Interviewer: How does a binder grip a surface where greasy, aromatic side chains lie among charged ones and exposed backbone? That is the problem posed by this site on pyrimidine/purine nucleoside phosphorylase from Enterobacteriaceae.

The target sequence is MSELFEFDSTHIFFDGKVVLRDFYQNKTKVTMGFMATGEFKWLADKTERFIILSGCAYFILGDDIFSALKNSEITIPEGTVFTVKVSEPIDYRCYYG

The starting nanobody is QVQLVESGGGSVQAGGSLRLSCAASGVTSSIRRMGWFRQAPGKQREFVAAIMIGSGRTYYADSVKGRFTITRDNAKNTMYLQMDSLKPEDTAVYYCNAFLYRPGQGLLEYWGQGTQVTVSS

A model of the two together, with the target as the first chain:
């Protein structure tokens, strides 16, 4: 059994400022993501649960604003257009469904 | 690029029905969500309904829930808004919209030109 993760895919957005690496854990998709300083608009194709590993950002969902620091958990319902406003680069994991 | 063209607007008496259409053309395989917004004179544009292209899940503003139905014909890249039990407050220009991702640029939003719906008492 391998002791290392193998990523299934890598996605790069916003000219390299956002890097997403997807893999499967127990048949469930997990993204390990990085967002540099900036402002990034997203659409949740599925309900997304963000777990922030480092850095500082705000998640803006319509009129609601959520602070995101280490160990913050933010859930984005399917169909939501949201903005992540990053003040210190973040590393995070994202779970779907 | 994606182009969106609305049709089916018009005038109707209160209690009546209309069906709006939005035809999408161009690179439509990248579209993730399509929807309808409306803008009445002197008001801000407001959300009406949306459909997720992948899951088919639909969303409605409270003011139209139970009266309006959004659907999509996958074969024709066309989205419909069936509007039943229309009220004078539904009078507005209705805009089709779509969200898609483009590599390197993130989430992009496209709008149609709008179609007028007028509901008289």
């Amino acid at each position: 059994m391998s002791e290392l993760f193998e990523f299934d895919s890598t996605h790069i957005f916003f000219d390299g400022k956002v890097v997403l690496r997807d893999f499967y854990q127990n048949k469930t998709k997990v993204t390990m993501g990085f967002m540099a300083t900036g402002e990034f608009k997203w659409l949740a194709d599925k309900t997304e649960r963000f777990i922030i590993l480092s850095g500082c950002a705000y998640f803006i969902l319509g009129d609601d604003i959520f602070s995101a620091l280490k160990n913050s958990e933010i859930t984005i319902p399917e169909g939501t257009v949201f903005t992540v406003k990053v003040s210190e680069p973040i590393d995070y994991r994202c779970y779907y469904g | 690029q994606v182009q969106l063209v609305e049709s089916g607007g018009g005038s109707v008496q209160a209690g009546g029905s209309l069906r709006l259409s939005c035809a999408a053309s161009g690179v439509t395989s990248s579209i993730r969500r399509m929807g309808w917004f409306r803008q009445a004179p002197g008001k801000q544009r407001e959300f009406v309904a949306a459909i997720m292209i992948g899951s088919g899940r639909t969303y409605y503003a409270d003011s139209v829930k139970g009266r309006f139905t959004i659907t999509r014909d996958n074969a024709k890249n066309t989205m419909y808004l069936q509007m039943d039990s229309l009220k004078p407050e539904d009078t507005a220009v209705y805009y089709c919209n779509a969200f898609l991702y483009r590599p390197g640029q993130g989430l992009l939003e496209y709008w149609g030109q709008g179609t007028q719906v007028t509901v008289s008492s």

Designer: It has to suit both kinds of chemistry. The target's strands present Phe13, Lys41, Trp42, Leu43, Gly79 and Val81, and its loops add Phe14, Asp15, Asp45 and Glu78. Every structure and outcome here is computed, and nothing is measured at the bench. Nanobody numbering is simply sequential along the chain.

Interviewer: What comes of mutating the nanobody with p.Ser30Ala in CDR1 and p.Gly54Arg in CDR2?

Designer: The rank is essentially unchanged, so the start remains the running best. Position 30 makes no lasting contact either way. Arg54 adds a salt bridge to target Asp45, while binder Gly104 loses its backbone hydrogen bond to target Asp15.

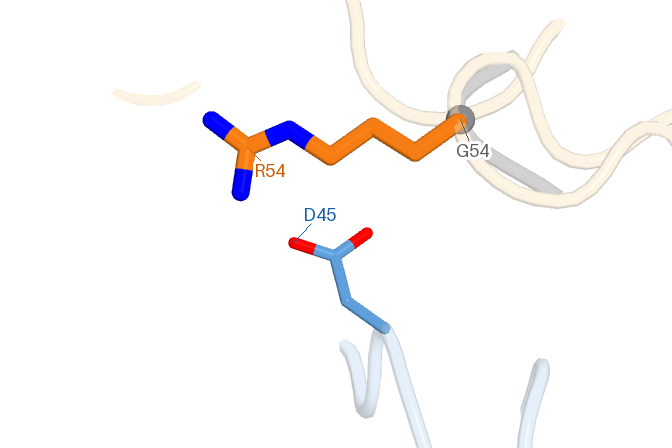
The p.Gly54Arg mutation near target Asp45, with the old side chain gray, the new one orange and target residues blue. Dashes in these pictures mark polar contacts in a single prediction; a bond that most other predictions lack is treated as absent in the text.

Interviewer: And p.Tyr101Ser with p.Gly104Thr, both in CDR3?

Designer: That ranks far lower. Tyr101 rests against target Trp42 and hydrogen-bonds to the Leu43 backbone; serine does neither, probably for lack of reach. Thr104 keeps the backbone bond to target Phe14 but not to Asp15.

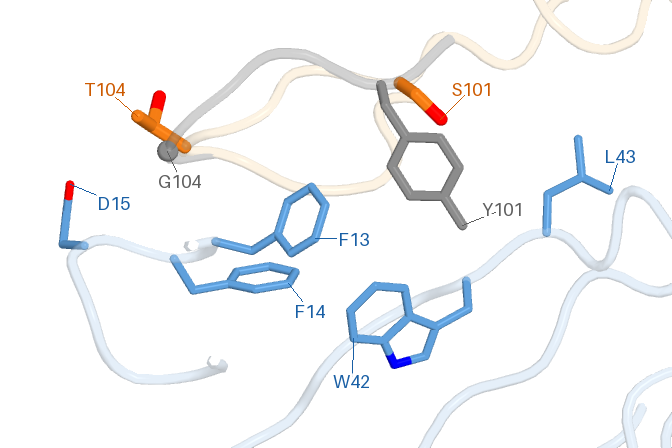
The p.Tyr101Ser and p.Gly104Thr mutations with target Phe14, Asp15, Trp42 and Leu43.

Interviewer: What about p.Arg33Phe in CDR1 with p.Gly104Ala?

Designer: By the model, it is much less likely to bind, and it cannot be placed reliably. Arg33 lies along target Leu43 and hydrogen-bonds to the Gly79 backbone, a bond phenylalanine's ring cannot make. Losing glycine's flexibility at 104 may also matter.

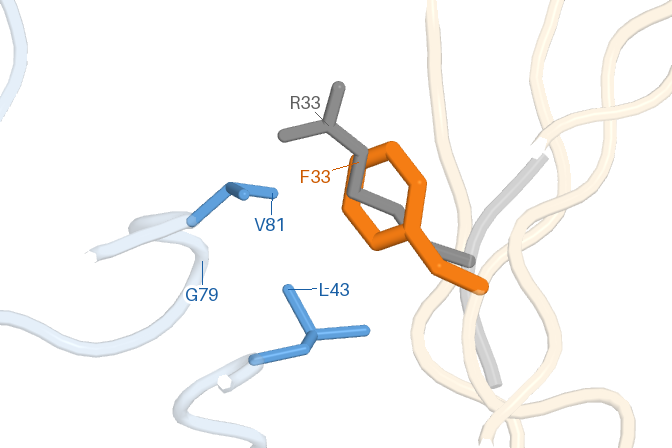
The p.Arg33Phe mutation with target Leu43, Gly79 and Val81.

Interviewer: Take p.Arg57Tyr in CDR2 with p.Leu107Val in CDR3.

Designer: It ranks much lower, with no dependable placement. Tyrosine cannot reproduce Arg57's salt bridge to target Glu78, and valine may be too short to span target Lys41, Trp42 and Leu43 as leucine does.

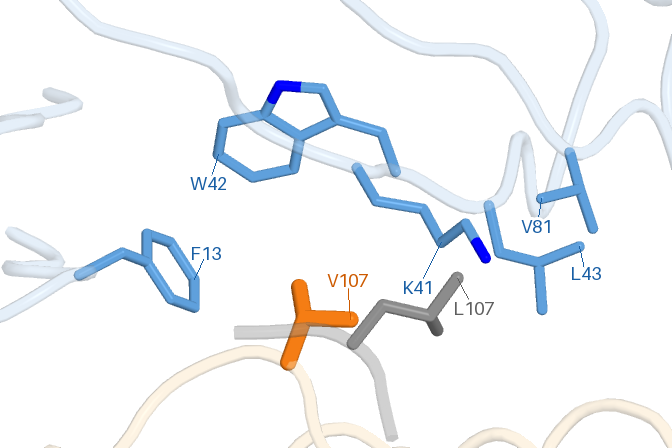
The p.Leu107Val mutation with target Lys41, Trp42 and Leu43.

Interviewer: How do p.Arg32Asn in CDR1 and p.Ser55Arg in CDR2 fare?

Designer: They rank lower. Arg32 contacts target Leu43 and pairs with Asp45, whereas asparagine only grazes them. Arg55 swaps serine's hydrogen bond to target Glu78 for a salt bridge, but approaches target Lys46, which may repel it.

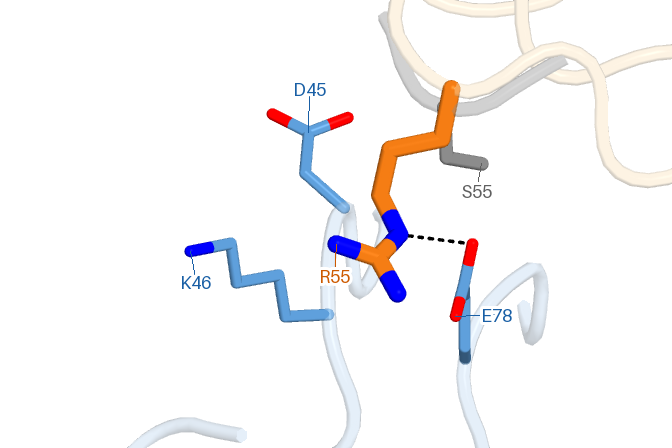
The p.Ser55Arg mutation with target Asp45, Lys46 and Glu78.

Interviewer: Suppose p.Arg57Tyr comes with p.Leu107Tyr.

Designer: The model finds that less likely to bind. Tyr57 touches target Glu78 without the salt bridge. Tyr107 leaves target Lys41 and hydrogen-bonds to Asp45 and the Leu43 backbone. Binder Tyr101 loses its hold on target Trp42 and Leu43, so the tyrosines may compete for space.

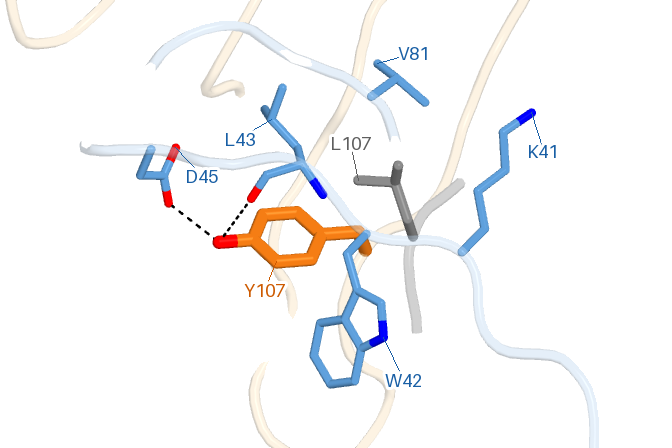
The p.Leu107Tyr mutation with target Lys41, Trp42, Leu43 and Asp45.

Interviewer: What of p.Ser55Asp with p.Tyr101Ile?

Designer: The design ranks far lower and finds no convincing fit. Aspartate puts negative charge where serine hydrogen-bonds to target Glu78, and isoleucine removes the ring lying against target Trp42. Either could be responsible.

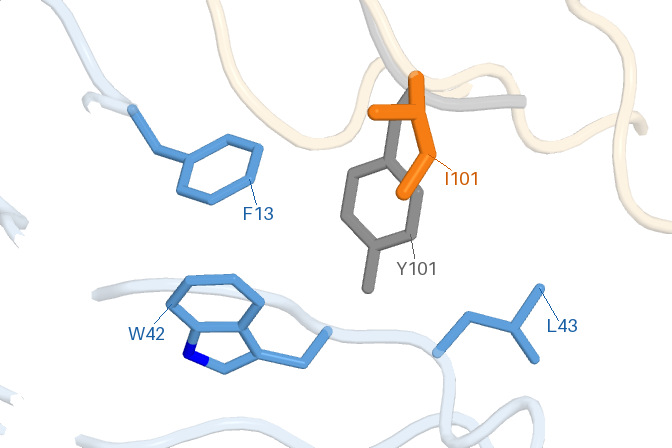
The p.Tyr101Ile mutation with target Phe13, Trp42 and Leu43.

Interviewer: And p.Arg57Ser with p.Tyr101Phe?

Designer: This ranks higher and becomes the running best, carrying both mutations forward. Ser57 replaces the salt bridge to target Glu78 with a hydrogen bond. Phe101 gives up the bond to target Leu43 but meets Phe13 and Phe14 as well as Trp42. Binder Pro103 now touches target Phe13 and forms a backbone bond with Phe14, while binder Glu109 loses its salt bridge to target Lys41. Without the hydroxyl, the ring seems free to settle among the aromatics, though this step cannot separate the mutations.

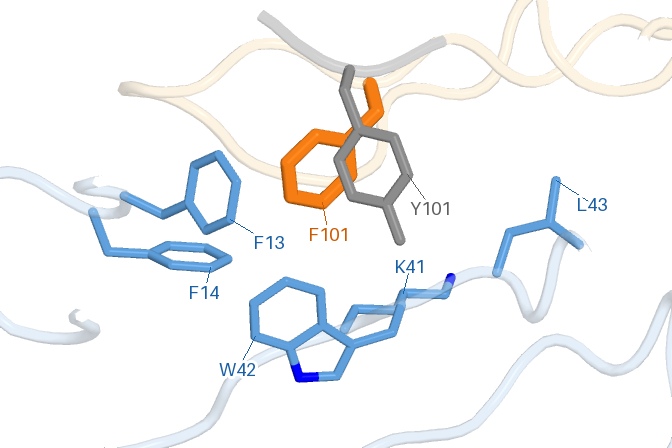
The p.Tyr101Phe mutation with target Phe13, Phe14, Trp42 and Leu43.

Interviewer: From there, what do p.Phe101Gly and p.Gly104Met do?

Designer: They rank far lower, and the binder shifts position. Gly101 has no side chain to meet the target's aromatics, and binder Pro103 loses its backbone bond. Met104 merely brushes target Ile12 and Phe13, where glycine brushes Phe14.

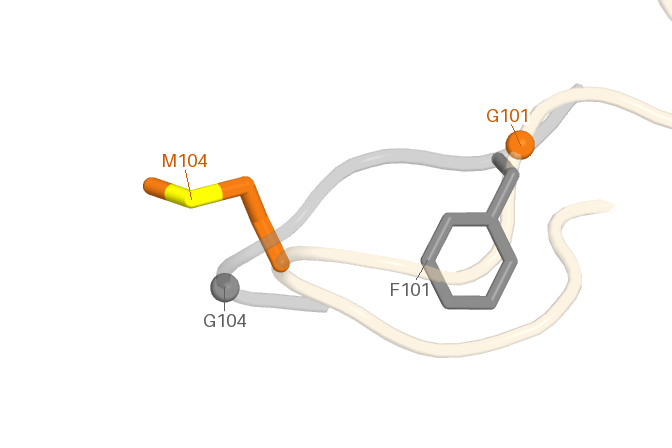
The p.Phe101Gly and p.Gly104Met mutations, with the old binder laid onto the new pose and no target residue near enough to draw.

Interviewer: What about p.Ser57Thr with p.Leu100Ala in CDR3?

Designer: By the model, this is more likely to bind, and both mutations enter the running best. Thr57 keeps the hydrogen bond to target Glu78 and also nestles against it, plausibly through its extra methyl. Position 100 has no stable contact before or after, yet binder Leu107 gains a backbone bond to target Lys41. Alanine may help indirectly, but neither mutation is isolated.

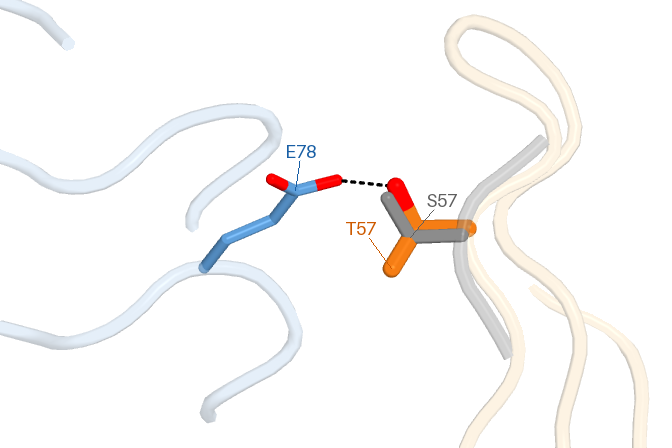
The p.Ser57Thr mutation with target Glu78.

Interviewer: How about p.Gly54Arg with p.Phe101Tyr?

Designer: That ranks much lower. Arg54 again pairs with target Asp45. Tyr101 regains the bond to target Leu43 but leaves Phe13, and binder Pro103 and Leu107 lose their backbone bonds. Since Arg54 appears harmless in the first step, I suspect the hydroxyl.

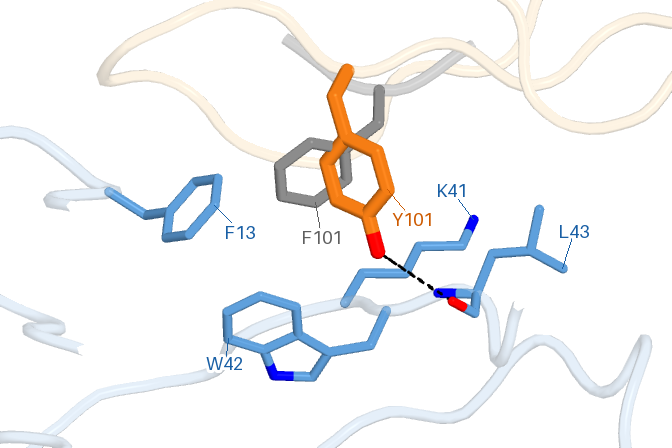
The p.Phe101Tyr mutation with target Phe13, Trp42 and Leu43.

Interviewer: And p.Phe101Val with p.Leu107Phe?

Designer: Binding is far less likely, by the model. Val101 loses target Trp42 and scarcely reaches Phe13. Phe107 keeps target Trp42 and Leu43 but loses Lys41 and Val81. Moving the ring along the loop apparently cannot preserve the fit.

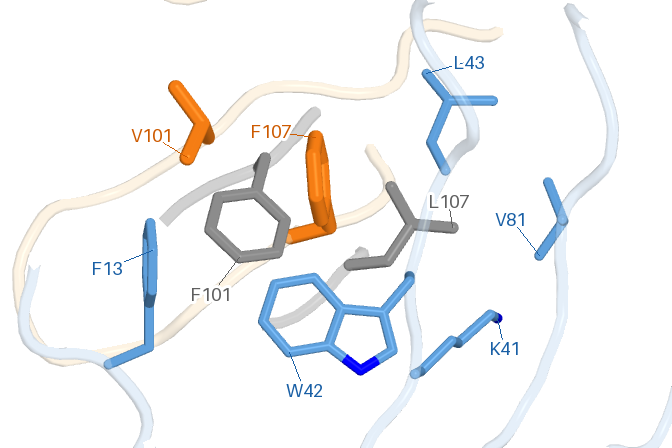
The p.Phe101Val and p.Leu107Phe mutations with target Phe13, Lys41, Trp42, Leu43 and Val81.

Interviewer: Consider p.Arg32Asn with p.Gly106Phe in CDR3.

Designer: It ranks far lower, and its placement is uncertain. Asparagine lacks the charge that pairs with target Asp45. Gly106 skims target Phe14 and Lys41, so a ring there might crowd them or distort the loop.

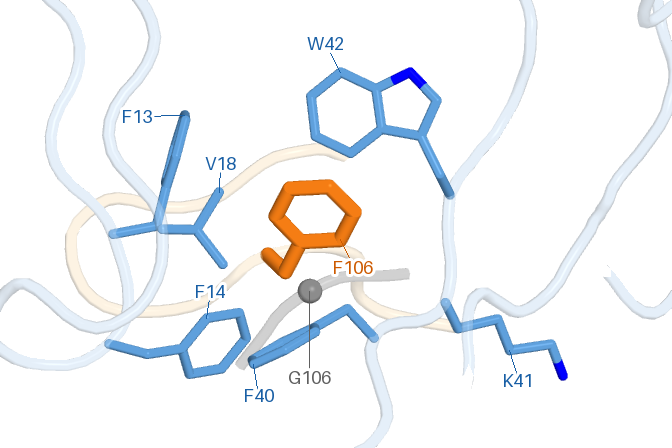
The p.Gly106Phe mutation with target Phe13, Phe14, Lys41 and Trp42.

Interviewer: What happens with p.Phe101Leu and p.Gln105Arg in CDR3?

Designer: The pair ranks much lower. Leu101 keeps target Phe13 but loses Trp42, and the backbone bonds of binder Pro103 and Leu107 disappear. Position 105 only grazes target Phe14 either way, which suggests that greasiness at 101 cannot substitute for a ring.

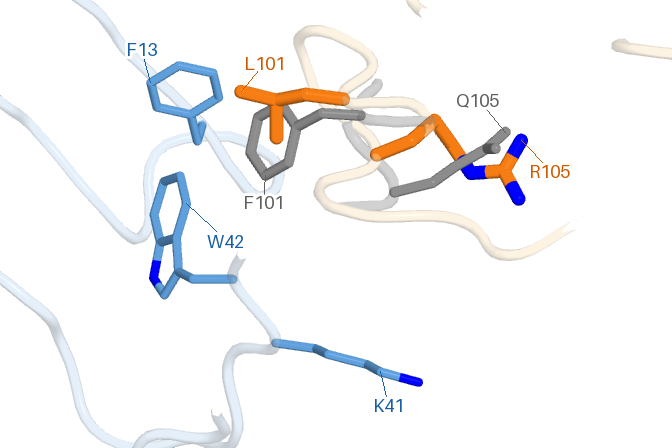
The p.Phe101Leu and p.Gln105Arg mutations with target Phe13, Lys41 and Trp42.

Interviewer: And p.Thr57Arg with p.Phe101Tyr?

Designer: The model makes this much less likely to bind. Arg57 restores the salt bridge to target Glu78, but Tyr101 again trades target Phe13 for the Leu43 bond, and the same backbone bonds vanish. Seeing this alongside a different mutation strengthens the case against the hydroxyl.

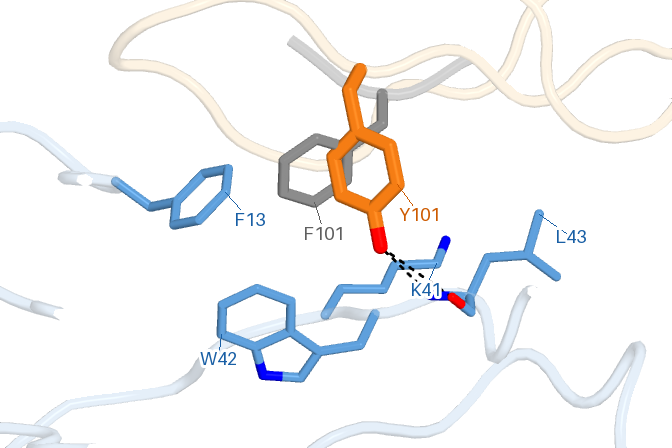
The p.Phe101Tyr mutation with target Phe13, Lys41, Trp42 and Leu43.

Interviewer: What about p.Arg33His with p.Gly106Leu?

Designer: It ranks far lower, without a trustworthy placement. Histidine may fall short of arginine's reach past target Leu43 to Gly79, while leucine adds bulk near target Phe14 and Lys41. The effects cannot be separated.

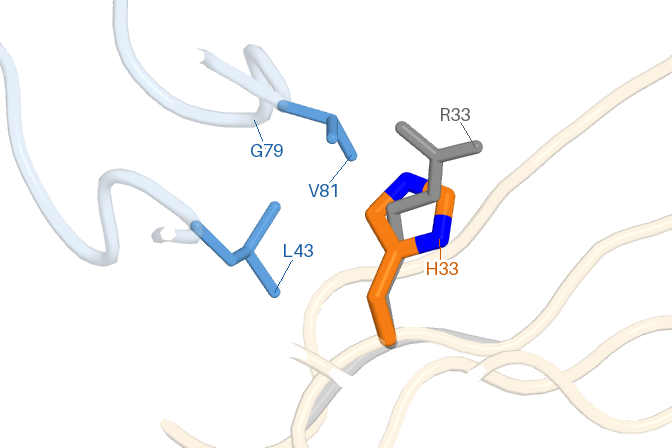
The p.Arg33His mutation, laid onto the earlier design's pose, with target Leu43, Gly79 and Val81.

Interviewer: And p.Arg33Gln with p.Ser55Arg?

Designer: This ranks far lower, and no clear arrangement emerges. Glutamine can donate hydrogen bonds but may be too short for target Gly79, and Arg55 replaces a small partner for target Glu78 with a bulky one.

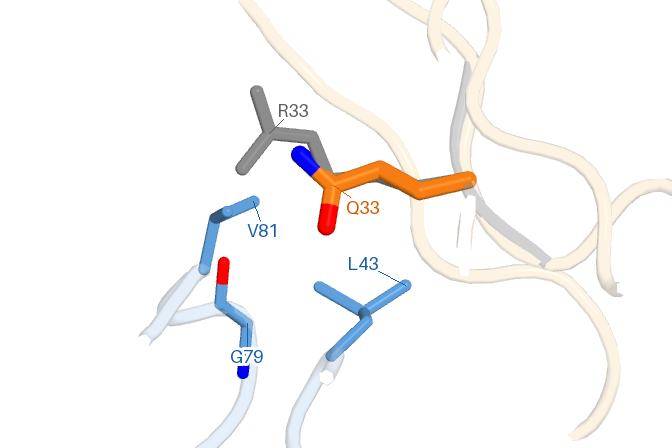
The p.Arg33Gln mutation, laid onto the earlier design's pose, with target Leu43, Gly79 and Val81.

Interviewer: Which design is best overall?

Designer: The one carrying p.Arg57Thr, p.Leu100Ala and p.Tyr101Phe. It ranks far higher than the start, though its predicted interface is only moderately confident.

Its sequence is QVQLVESGGGSVQAGGSLRLSCAASGVTSSIRRMGWFRQAPGKQREFVAAIMIGSGTTYYADSVKGRFTITRDNAKNTMYLQMDSLKPEDTAVYYCNAFAFRPGQGLLEYWGQGTQVTVSS

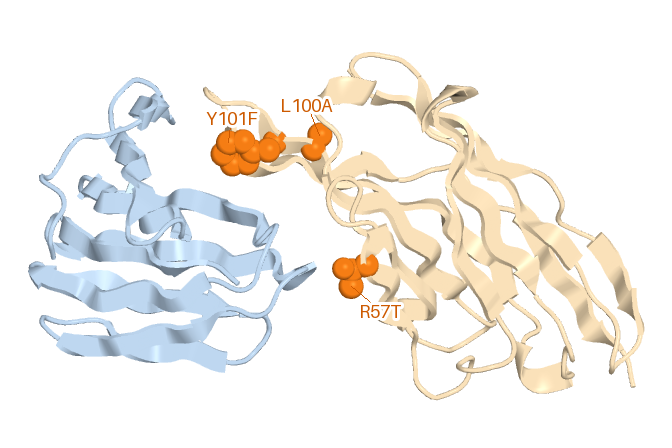
The final complex, target pale blue and binder pale orange, with side chains that differ from the start as orange spheres.

Interviewer: So what does this target want from a binder?

Designer: The predictions favor a hydrophobic CDR3 anchored by backbone hydrogen bonds. Binder Phe101 meets target Phe13 and Trp42, Pro103 bonds to target Phe14, and Leu107 bonds to target Lys41 while covering Trp42, Leu43 and, with binder Phe99, Val81.

In CDR2, they favor small hydroxyl side chains, Ser55 and Thr57, at target Glu78, supported by binder Met52 and Tyr59 around target Gly79. In CDR1, they keep Arg32 for target Asp45 and long Arg33 for target Leu43 and Gly79.

They disfavor a hydroxyl or a missing ring at binder position 101, replacing Arg33 or Leu107, and enlarging Gly104 or Gly106, although all these mutations come paired with others. Extra salt bridges bring no evident predicted gain.